# Reading an antibody interface on mRNA interferase

A tryptophan on a strand of mRNA interferase, from Bacillota, offers a binder both a broad ring to lean against and a backbone to hydrogen-bond with. The binder here is an antibody Fv, with a heavy chain (HC) and a light chain (LC).

Target sequence: MMIKRGDVYYADLAGVKGSEQGGIRPVVVVQNDKGNRYSKTIIVAPISKKMSKPPIPTHVIFSNSALSYVSMILCEQLRTIDKSRLGQWICTLDKKTMEKIDHAIMVSLSL

Starting design: VH: QITLKESGPTLVKPTQTLTLTCTVSGFDLAGLMIHWIRQPPGKALEWLGVIPVEEWEHYNAAFMSRLTITKDNSKNQVVLTMNNMDPVDTATYYCARPKTPSLPPLYWGQGTLVTVSS VL: DIQMTQSPSSLSASVGDRVTITCKASQDIYSRVAWYQQKPGKAPKLLIYDATSRQTGVPDRFSGSGYGTDFTFTISSLQPEDIATYFCQQYRYILSTFGQGTKLEIK

The predicted pose of the binder on its target:
């Protein structure tokens, strides 16, 4: 299966602890495409429904017709998961949204 | 033992709203997807929709205007609501779940036949 | 939406025959195809997932092949209990779709 950076999938994030985002939820692939092709694991950011609180710099707000609700990418909660946790493809994010994600990841990792 | 069971009325009049409940046991509904699929007598399976989490449901475009799927994790129930029923909607209705998000539906309810007639 | 075109719509074969059913996806679904067996009055039973993987407990006479858009389901030696309707399903896209089905009968 060809997984590309910017793809949004449902993923099973079972086995989490404490304040970690768990259960079935949308995730966006943020790993580079060489890693996506050759590694057994991928790096993702979880997606949540936009909350009423103001977002922090590591959050990216977006809308897509395939997700009926305004959504938020949590770039401070990057996860490495096995590819087998990926479910169905939902959509692929546009370049502008991916540029915002790039910036939010740099903030998260102090790069 | 993982089980799913569809319940609701077996006879509905045209224009009425159908409400079917999928009751699950043997697993925690909060972490899992539930699909609804129907099959008119002697015809093909029709995928209706899925609810992976409470508010991110997805629907077959042909039914989108009259179909709602909701999930109540505290009751281990997923509810299908279909408005404006017509005799062509006569079918066996199934709920089903995959083993994991990466897999197709594995566990199916026995199905419930819903007849739409005057 | 991704359409799944299944053929043939019906098939008649003898015990011991090799049976082949095909599905064609309207878009690339990679290996995200499943095959189900359905007997009258019962829910579908998953036989094959991920194009080639047999579900636990499924006899090895059932197999699947293909990648991308063209998929094949094979029964290597038809048994009397294999009389059923068979369906393919794509599950790459969250808006899933089934093929039209193939009714398999014994001559």
């Amino acid at each position: 299966m060809m997984i590309k950076r910017g793809d949004v999938y449902y993923a099973d994030l079972a086995g989490v602890k404490g304040s970690e985002q768990g259960g079935i939820r949308p995730v966006v692939v943020v790993q580079n495409d060489k890693g996506n092709r050759y590694s057994k694991t991928i790096i993702v950011a979880p997606i949540s429904k936009k909350m009423s609180k103001p977002p922090i710099p590591t959050h990216v707000i977006f809308s897509n017709s395939a997700l009926s609700y305004v959504s938020m990418i949590l770039c401070e909660q990057l996860r490495t998961i096995d590819k087998s946790r990926l479910g169905q493809w939902i959509c692929t994010l546009d370049k502008k949204t991916m540029e915002k994600i790039d910036h939010a990841i740099m903030v998260s990792l102090s790069l | 033992q993982i089980t799913l069971k569809e319940s609701g009325p077996t006879l509905v009049k045209p224009t009425q709203t159908l409400t079917l409940t999928c009751t699950v046991s043997g697993f925690d509904l909060a972490g899992l997807m539930i699909h609804w699929i129907r099959q008119p007598p002697g015809k093909a399976l029709e995928w209706l929709g899925v609810i992976p989490v409470e508010e991110w449901e997805h629907y077959n475009a042909a039914f989108m205007s009259r179909l709602t799927i909701t999930k109540d994790n505290s009751k281990n129930q997923v509810v299908l609501t279909m408005n404006n029923m017509d005799p062509v909607d006569t079918a066996t209705y199934y709920c089903a779940r995959p083993k994991t998000p990466s897999l197709p539906p594995l566990y199916w309810g026995q199905g419930t036949l819903v007849t739409v007639s005057s | 939406d991704i359409q799944m075109t299944q053929s043939p719509s019906s098939l008649s074969a003898s015990v011991g025959d090799r049976v082949t059913i095909t599905c064609k996806a309207s878009q690339d679904i990679y290996s995200r195809v499943a095959w189900y067996q359905q007997k009258p009055g019962k829910a579908p039973k998953l036989l094959i997932y991920d194009a080639t993987s047999r579900q636990t407990g499924v006899p090895d006479r059932f197999s699947g092949s293909g990648y991308g858009t063209d998929f094949t389901f094979t029964i290597s030696s038809l048994q009397p209990e294999d009389i059923a309707t068979y369906f393919c399903q794509q599950y790459r896209y969250i808006l899933s779709t089934f093929g039209q089905g193939t009714k398999l009968e014994i001559k």

Numbering runs sequentially along each chain, not by an antibody scheme, and residues without an HC or LC label belong to the target. The tryptophan, W89, faces CDR-L3, while Y10 faces CDR-H2. Nothing here comes from an assay: all structures and effects on binding are a model's predictions. Each mutant is compared with the parent, the best design up to that point.

## 1. HC P101->V

Problem: HC P101, in CDR-H3, rests against I24 and makes a backbone hydrogen bond to Q88. True or false: HC P101->V would boost predicted affinity.

Solution: True, predicted affinity goes up, and this mutant becomes the parent. Valine keeps those contacts and also reaches G87, so its branched side chain probably fills the space better.

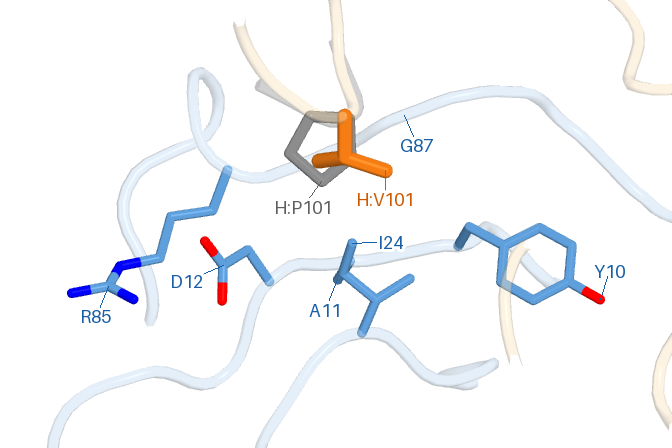
HC P101->V near I24 and G87, with the old side chain gray, the new one orange and target residues blue. In every panel, a dashed line is a polar contact in that particular model; the text follows the consensus of the predictions, so the two can differ.

## 2. HC W56->V

Problem: HC W56, in CDR-H2, lies against P26, I47, S48, K49 and L67, with a backbone hydrogen bond to Y10. How does HC W56->V compare with the parent?

Solution: It is predicted to underperform. Valine only grazes Y10 and Y69, and seems too small to cover the surface that the indole ring spans.

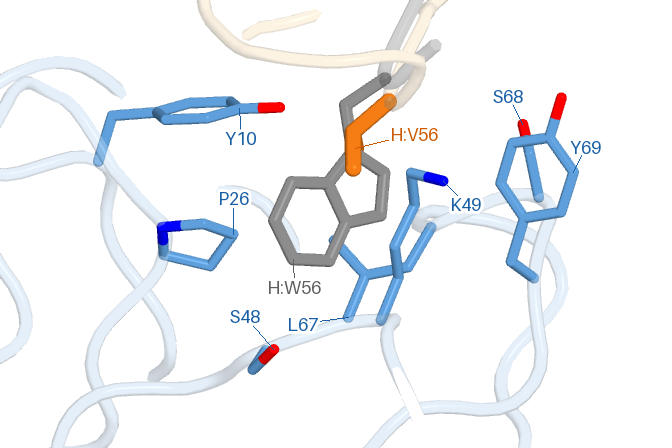
HC W56->V among target residues Y10, P26, K49, L67 and Y69.

## 3. HC V101->D

Problem: HC V101 touches I24 and G87 and has a backbone hydrogen bond to Q88. After HC V101->D, how well does the antibody bind?

Solution: Far less well, the model predicts. Aspartate keeps the I24 and Q88 contacts but loses G87. The likely cost is pulling a charge out of water and setting it against nonpolar I24.

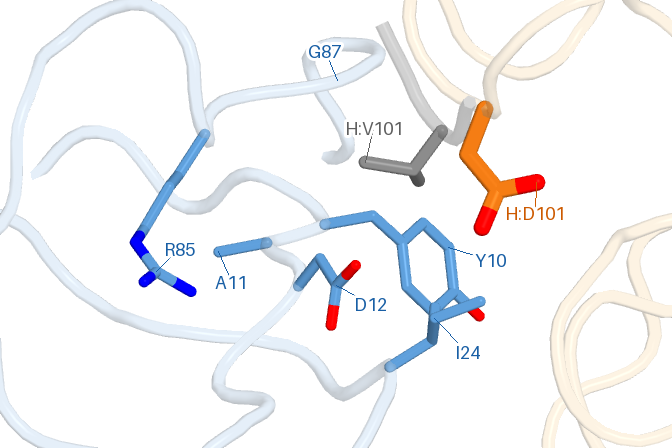
HC V101->D with target residues D12, I24, R85 and G87.

## 4. LC Y93->L

Problem: LC Y93, in CDR-L3, leans on W89. Could you say whether LC Y93->L is likely to hurt the interaction?

Solution: Yes, it is predicted to hurt badly. Leucine still touches W89, but neighboring LC R92 loses its contacts with Y9 and its packing against W89. Leucine's forked shape may unsettle the loop.

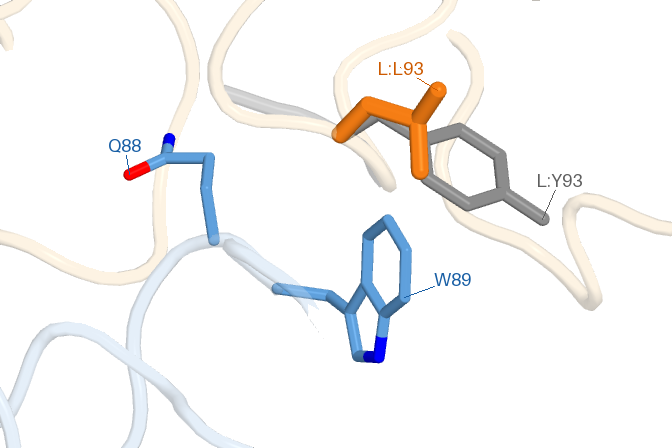
LC Y93->L beside target residues Q88 and W89.

## 5. LC Y93->A

Problem: The parent still has LC Y93 against W89. Is LC Y93->A a neutral change as far as binding goes?

Solution: Yes, it is predicted to be about neutral, and the parent stays. Alanine only brushes Q88 and W89, which suggests that the tyrosine ring adds little. LC R92 again loses Y9 but here stays packed against W89, so a small side chain may disturb the loop less than an ill-fitting one.

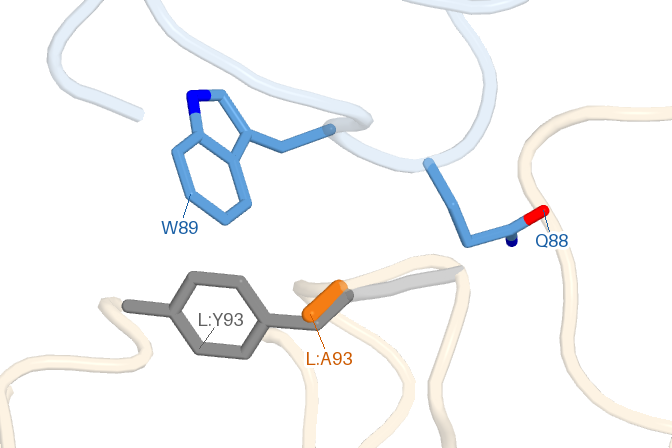
LC Y93->A beside target residues Q88 and W89.

## 6. LC Y30->R

Problem: LC Y30, in CDR-L1, covers M1 and M2 at the target's N-terminus. Suppose LC Y30->R were present. Would the antibody become a poorer binder?

Solution: Yes, a far poorer one by prediction. Arginine keeps M1 but loses M2, and the hydrogen bond from LC R32 to G87 disappears. A charged group probably suits the methionines poorly and may also repel LC R32.

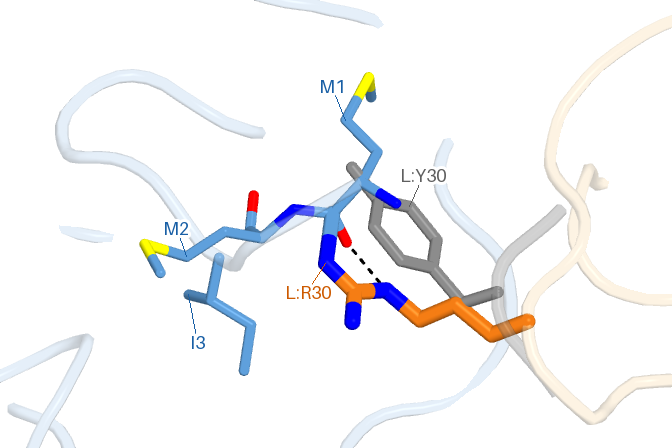
LC Y30->R next to target residues M1, M2 and I3.

## 7. HC S102->R

Problem: HC S102, in CDR-H3, skims S84, L86 and G87. True or false: HC S102->R would boost predicted affinity.

Solution: False; predicted affinity stays about level, and the mutation is not kept. Arginine makes only glancing contact with the same residues and Q88. Gains and losses elsewhere may cancel out.

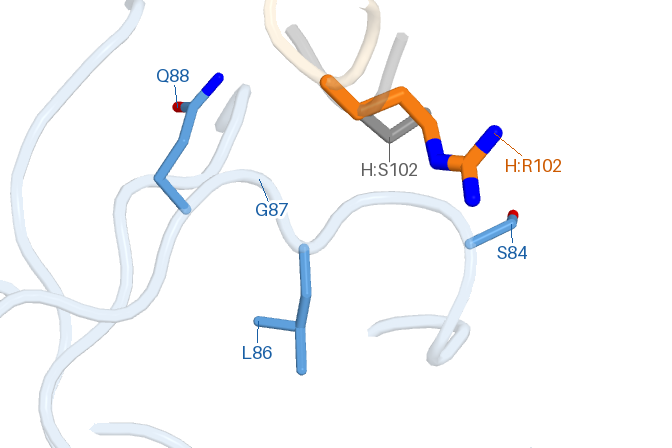
HC S102->R near target residues S84, L86, G87 and Q88.

## 8. LC Y93->H

Problem: LC Y93 sits against W89. How would you rate LC Y93->H against the parent?

Solution: It is predicted to outperform the parent, and takes its place. Histidine keeps W89, adds contact with I90 and hydrogen-bonds to the I90 backbone. Tyrosine, leucine and alanine all lack that bond, making it a plausible source of the gain.

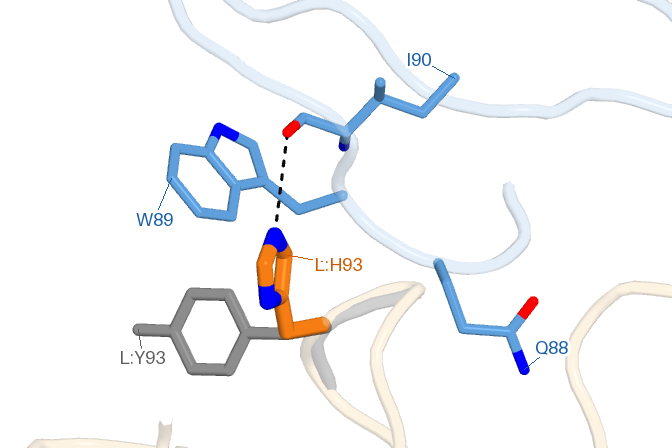
LC Y93->H with target residues Q88, W89 and I90.

## 9. LC R32->H

Problem: LC R32, in CDR-L1, touches M1 and hydrogen-bonds to the backbone of L86 and G87. After LC R32->H, how well does the antibody bind?

Solution: Less well than before, according to the model. Histidine retains M1 but loses the hydrogen bonds, probably because it is too short to reach the backbone carbonyls.

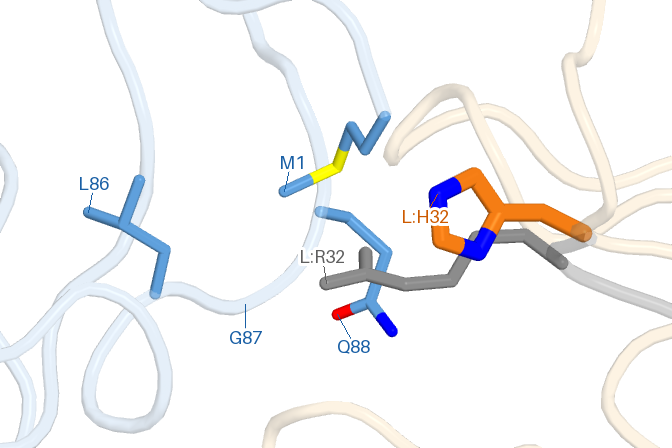
LC R32->H near target residues M1, L86 and G87.

## 10. HC P52->W

Problem: HC P52, in CDR-H2, nestles against Y10. Is HC P52->W likely to hurt the interaction?

Solution: Yes, the modelled interaction weakens. Tryptophan touches both Y10 and I24, but HC V53 loses I24 and HC E55 loses its salt bridge with K49. The large ring appears to gain contact at its neighbors' expense.

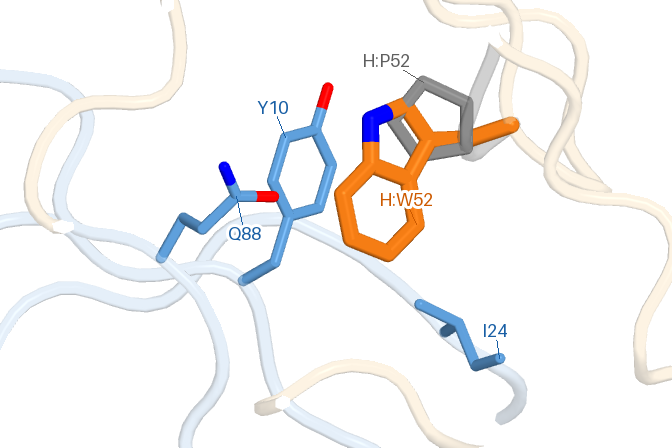
HC P52->W with target residues Y10, I24 and Q88.

## 11. LC Y30->L

Problem: LC Y30 lies across M1 and M2. Is LC Y30->L neutral for binding?

Solution: No, it is predicted to be detrimental. Leucine, like arginine, holds M1 but loses M2. Being nonpolar is apparently not enough, and spanning the methionines may take a broad ring.

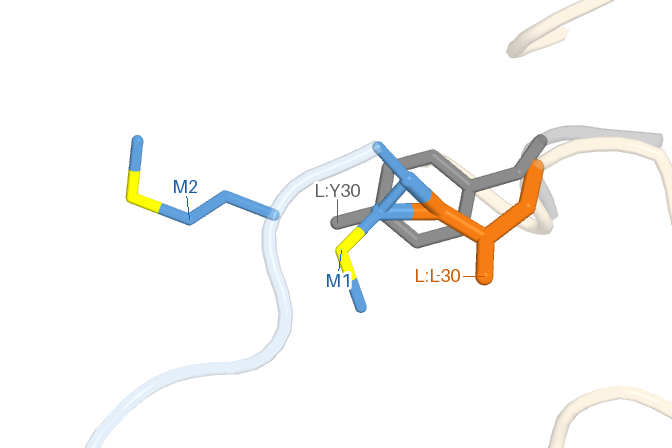
LC Y30->L next to target residues M1 and M2.

## 12. LC R92->F

Problem: LC R92, in CDR-L3, hydrogen-bonds to Y9, rests on W89 and pairs with it backbone to backbone. Suppose LC R92->F were present. Would the antibody become a poorer binder?

Solution: No, it is predicted to be a better one, and it becomes the parent. Phenylalanine gives up the Y9 bond, keeps the W89 contacts and adds M1. A nonpolar ring probably suits this tryptophan and methionine surface better than a charge does.

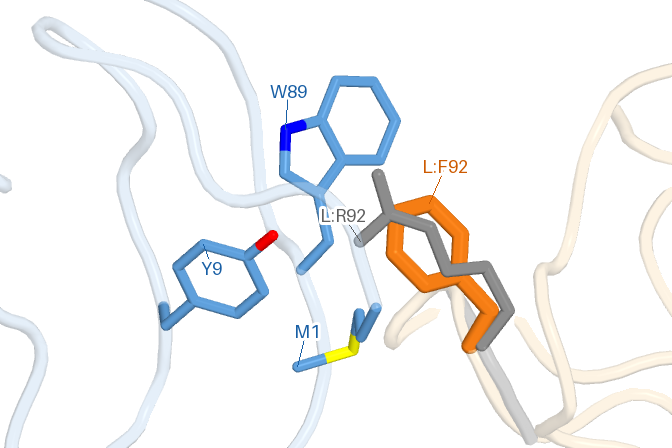
LC R92->F among target residues M1, Y9 and W89.

## 13. LC I94->M

Problem: LC I94, in CDR-L3, fits against Y10, Q88 and I90, and its backbone hydrogen-bonds with that of W89. True or false: LC I94->M would boost predicted affinity.

Solution: False; predicted affinity goes down. Methionine loses I90 while keeping the other contacts. Its flexible, unbranched chain probably fills the space less snugly.

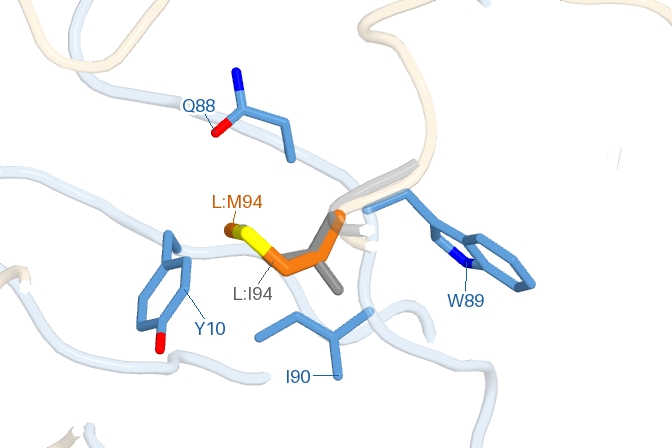
LC I94->M with target residues Y10, Q88, W89 and I90.

## 14. LC I94->L

Problem: LC I94 still touches Y10, Q88 and I90 and pairs with the W89 backbone. How does LC I94->L measure up to the parent?

Solution: It is expected to underperform. Leucine keeps the same partners, so its own contacts do not explain the drop. Isoleucine's branching near the backbone may favor the strand-like pairing. As with methionine, the salt bridge from HC E55 to K49 is also lost.

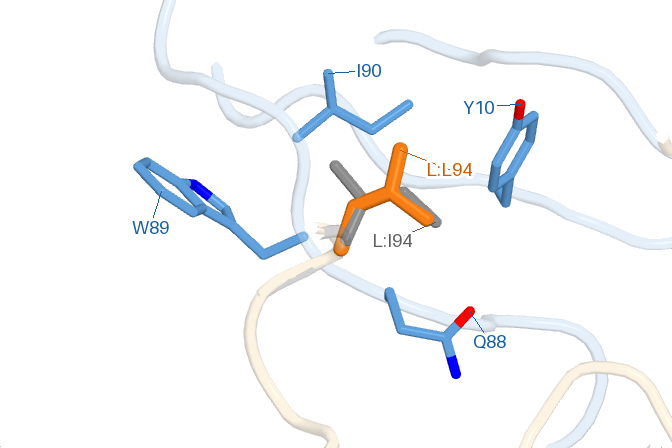
LC I94->L with target residues Y10, Q88, W89 and I90.

## 15. LC F92->Y

Problem: LC F92 contacts M1 and W89 and pairs with the W89 backbone. After LC F92->Y, how well does the antibody bind?

Solution: About as well as before, by prediction, so phenylalanine stays. Tyrosine makes the same contacts, suggesting that the ring does the work and the hydroxyl adds little.

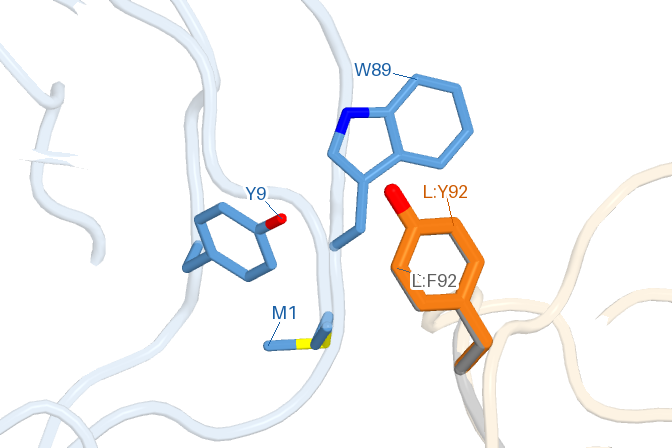
LC F92->Y among target residues M1, Y9 and W89.

## 16. LC F92->S

Problem: LC F92 lays its ring against M1 and W89. Could you say whether LC F92->S is likely to hurt the interaction?

Solution: Yes, predicted binding weakens. Serine keeps the backbone bond to W89 but loses the packing, and LC H93 loses its hydrogen bond to I90. Backbone pairing alone seems unable to make up for the missing ring.

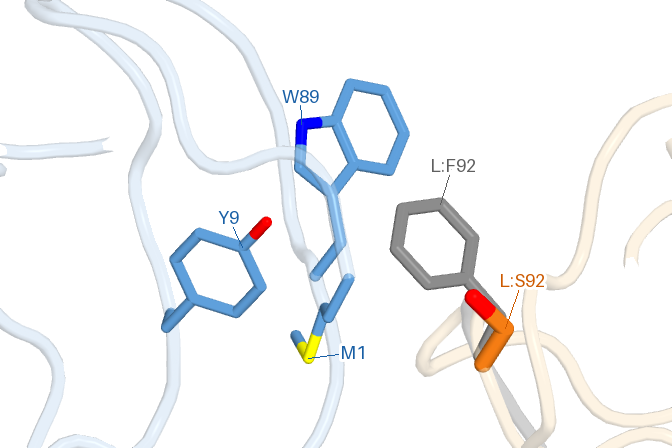
LC F92->S among target residues M1, Y9 and W89.

## The resulting design

The best design is HC P101->V + LC R92->F + LC Y93->H, which is predicted to bind far better than the start.

Final sequence: VH: QITLKESGPTLVKPTQTLTLTCTVSGFDLAGLMIHWIRQPPGKALEWLGVIPVEEWEHYNAAFMSRLTITKDNSKNQVVLTMNNMDPVDTATYYCARPKTVSLPPLYWGQGTLVTVSS VL: DIQMTQSPSSLSASVGDRVTITCKASQDIYSRVAWYQQKPGKAPKLLIYDATSRQTGVPDRFSGSGYGTDFTFTISSLQPEDIATYFCQQYFHILSTFGQGTKLEIK

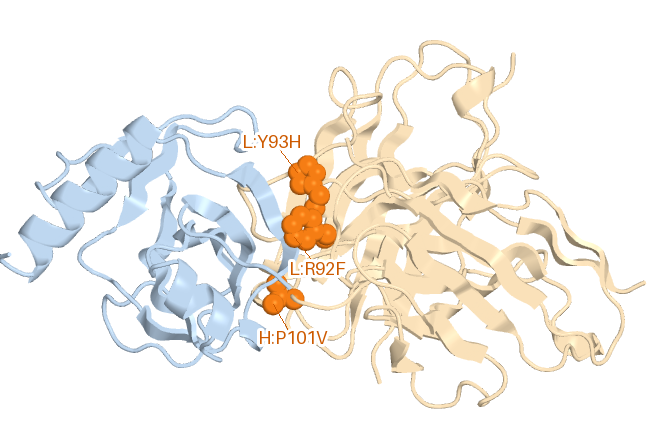
The whole final complex, with the target pale blue, the binder pale orange and side chains that differ from the start as orange spheres.

## What this target wants

Along the target's W89 strand, the predictions favor backbone pairing supported by well-fitted side chains. That means phenylalanine or tyrosine at LC 92, histidine at LC 93 to bond with the I90 backbone, and isoleucine at LC 94. Nearby, they favor tyrosine at LC 30 across M1 and M2, and a long hydrogen-bond donor, arginine, at LC 32 to reach L86 and G87.

On the heavy chain, they favor compact proline at HC 52 against Y10, broad tryptophan at HC 56, and small, nonpolar valine at HC 101 against I24 and G87. HC 102 appears peripheral, accepting serine or arginine alike.

The predictions argue against aspartate at HC 101, bulk at HC 52, and small side chains at HC 56 or LC 92. They also disfavor arginine or leucine at LC 30 and histidine at LC 32. Even a nonpolar side chain seems to need a matching shape, since leucine at LC 93 and leucine or methionine at LC 94 all lower predicted binding.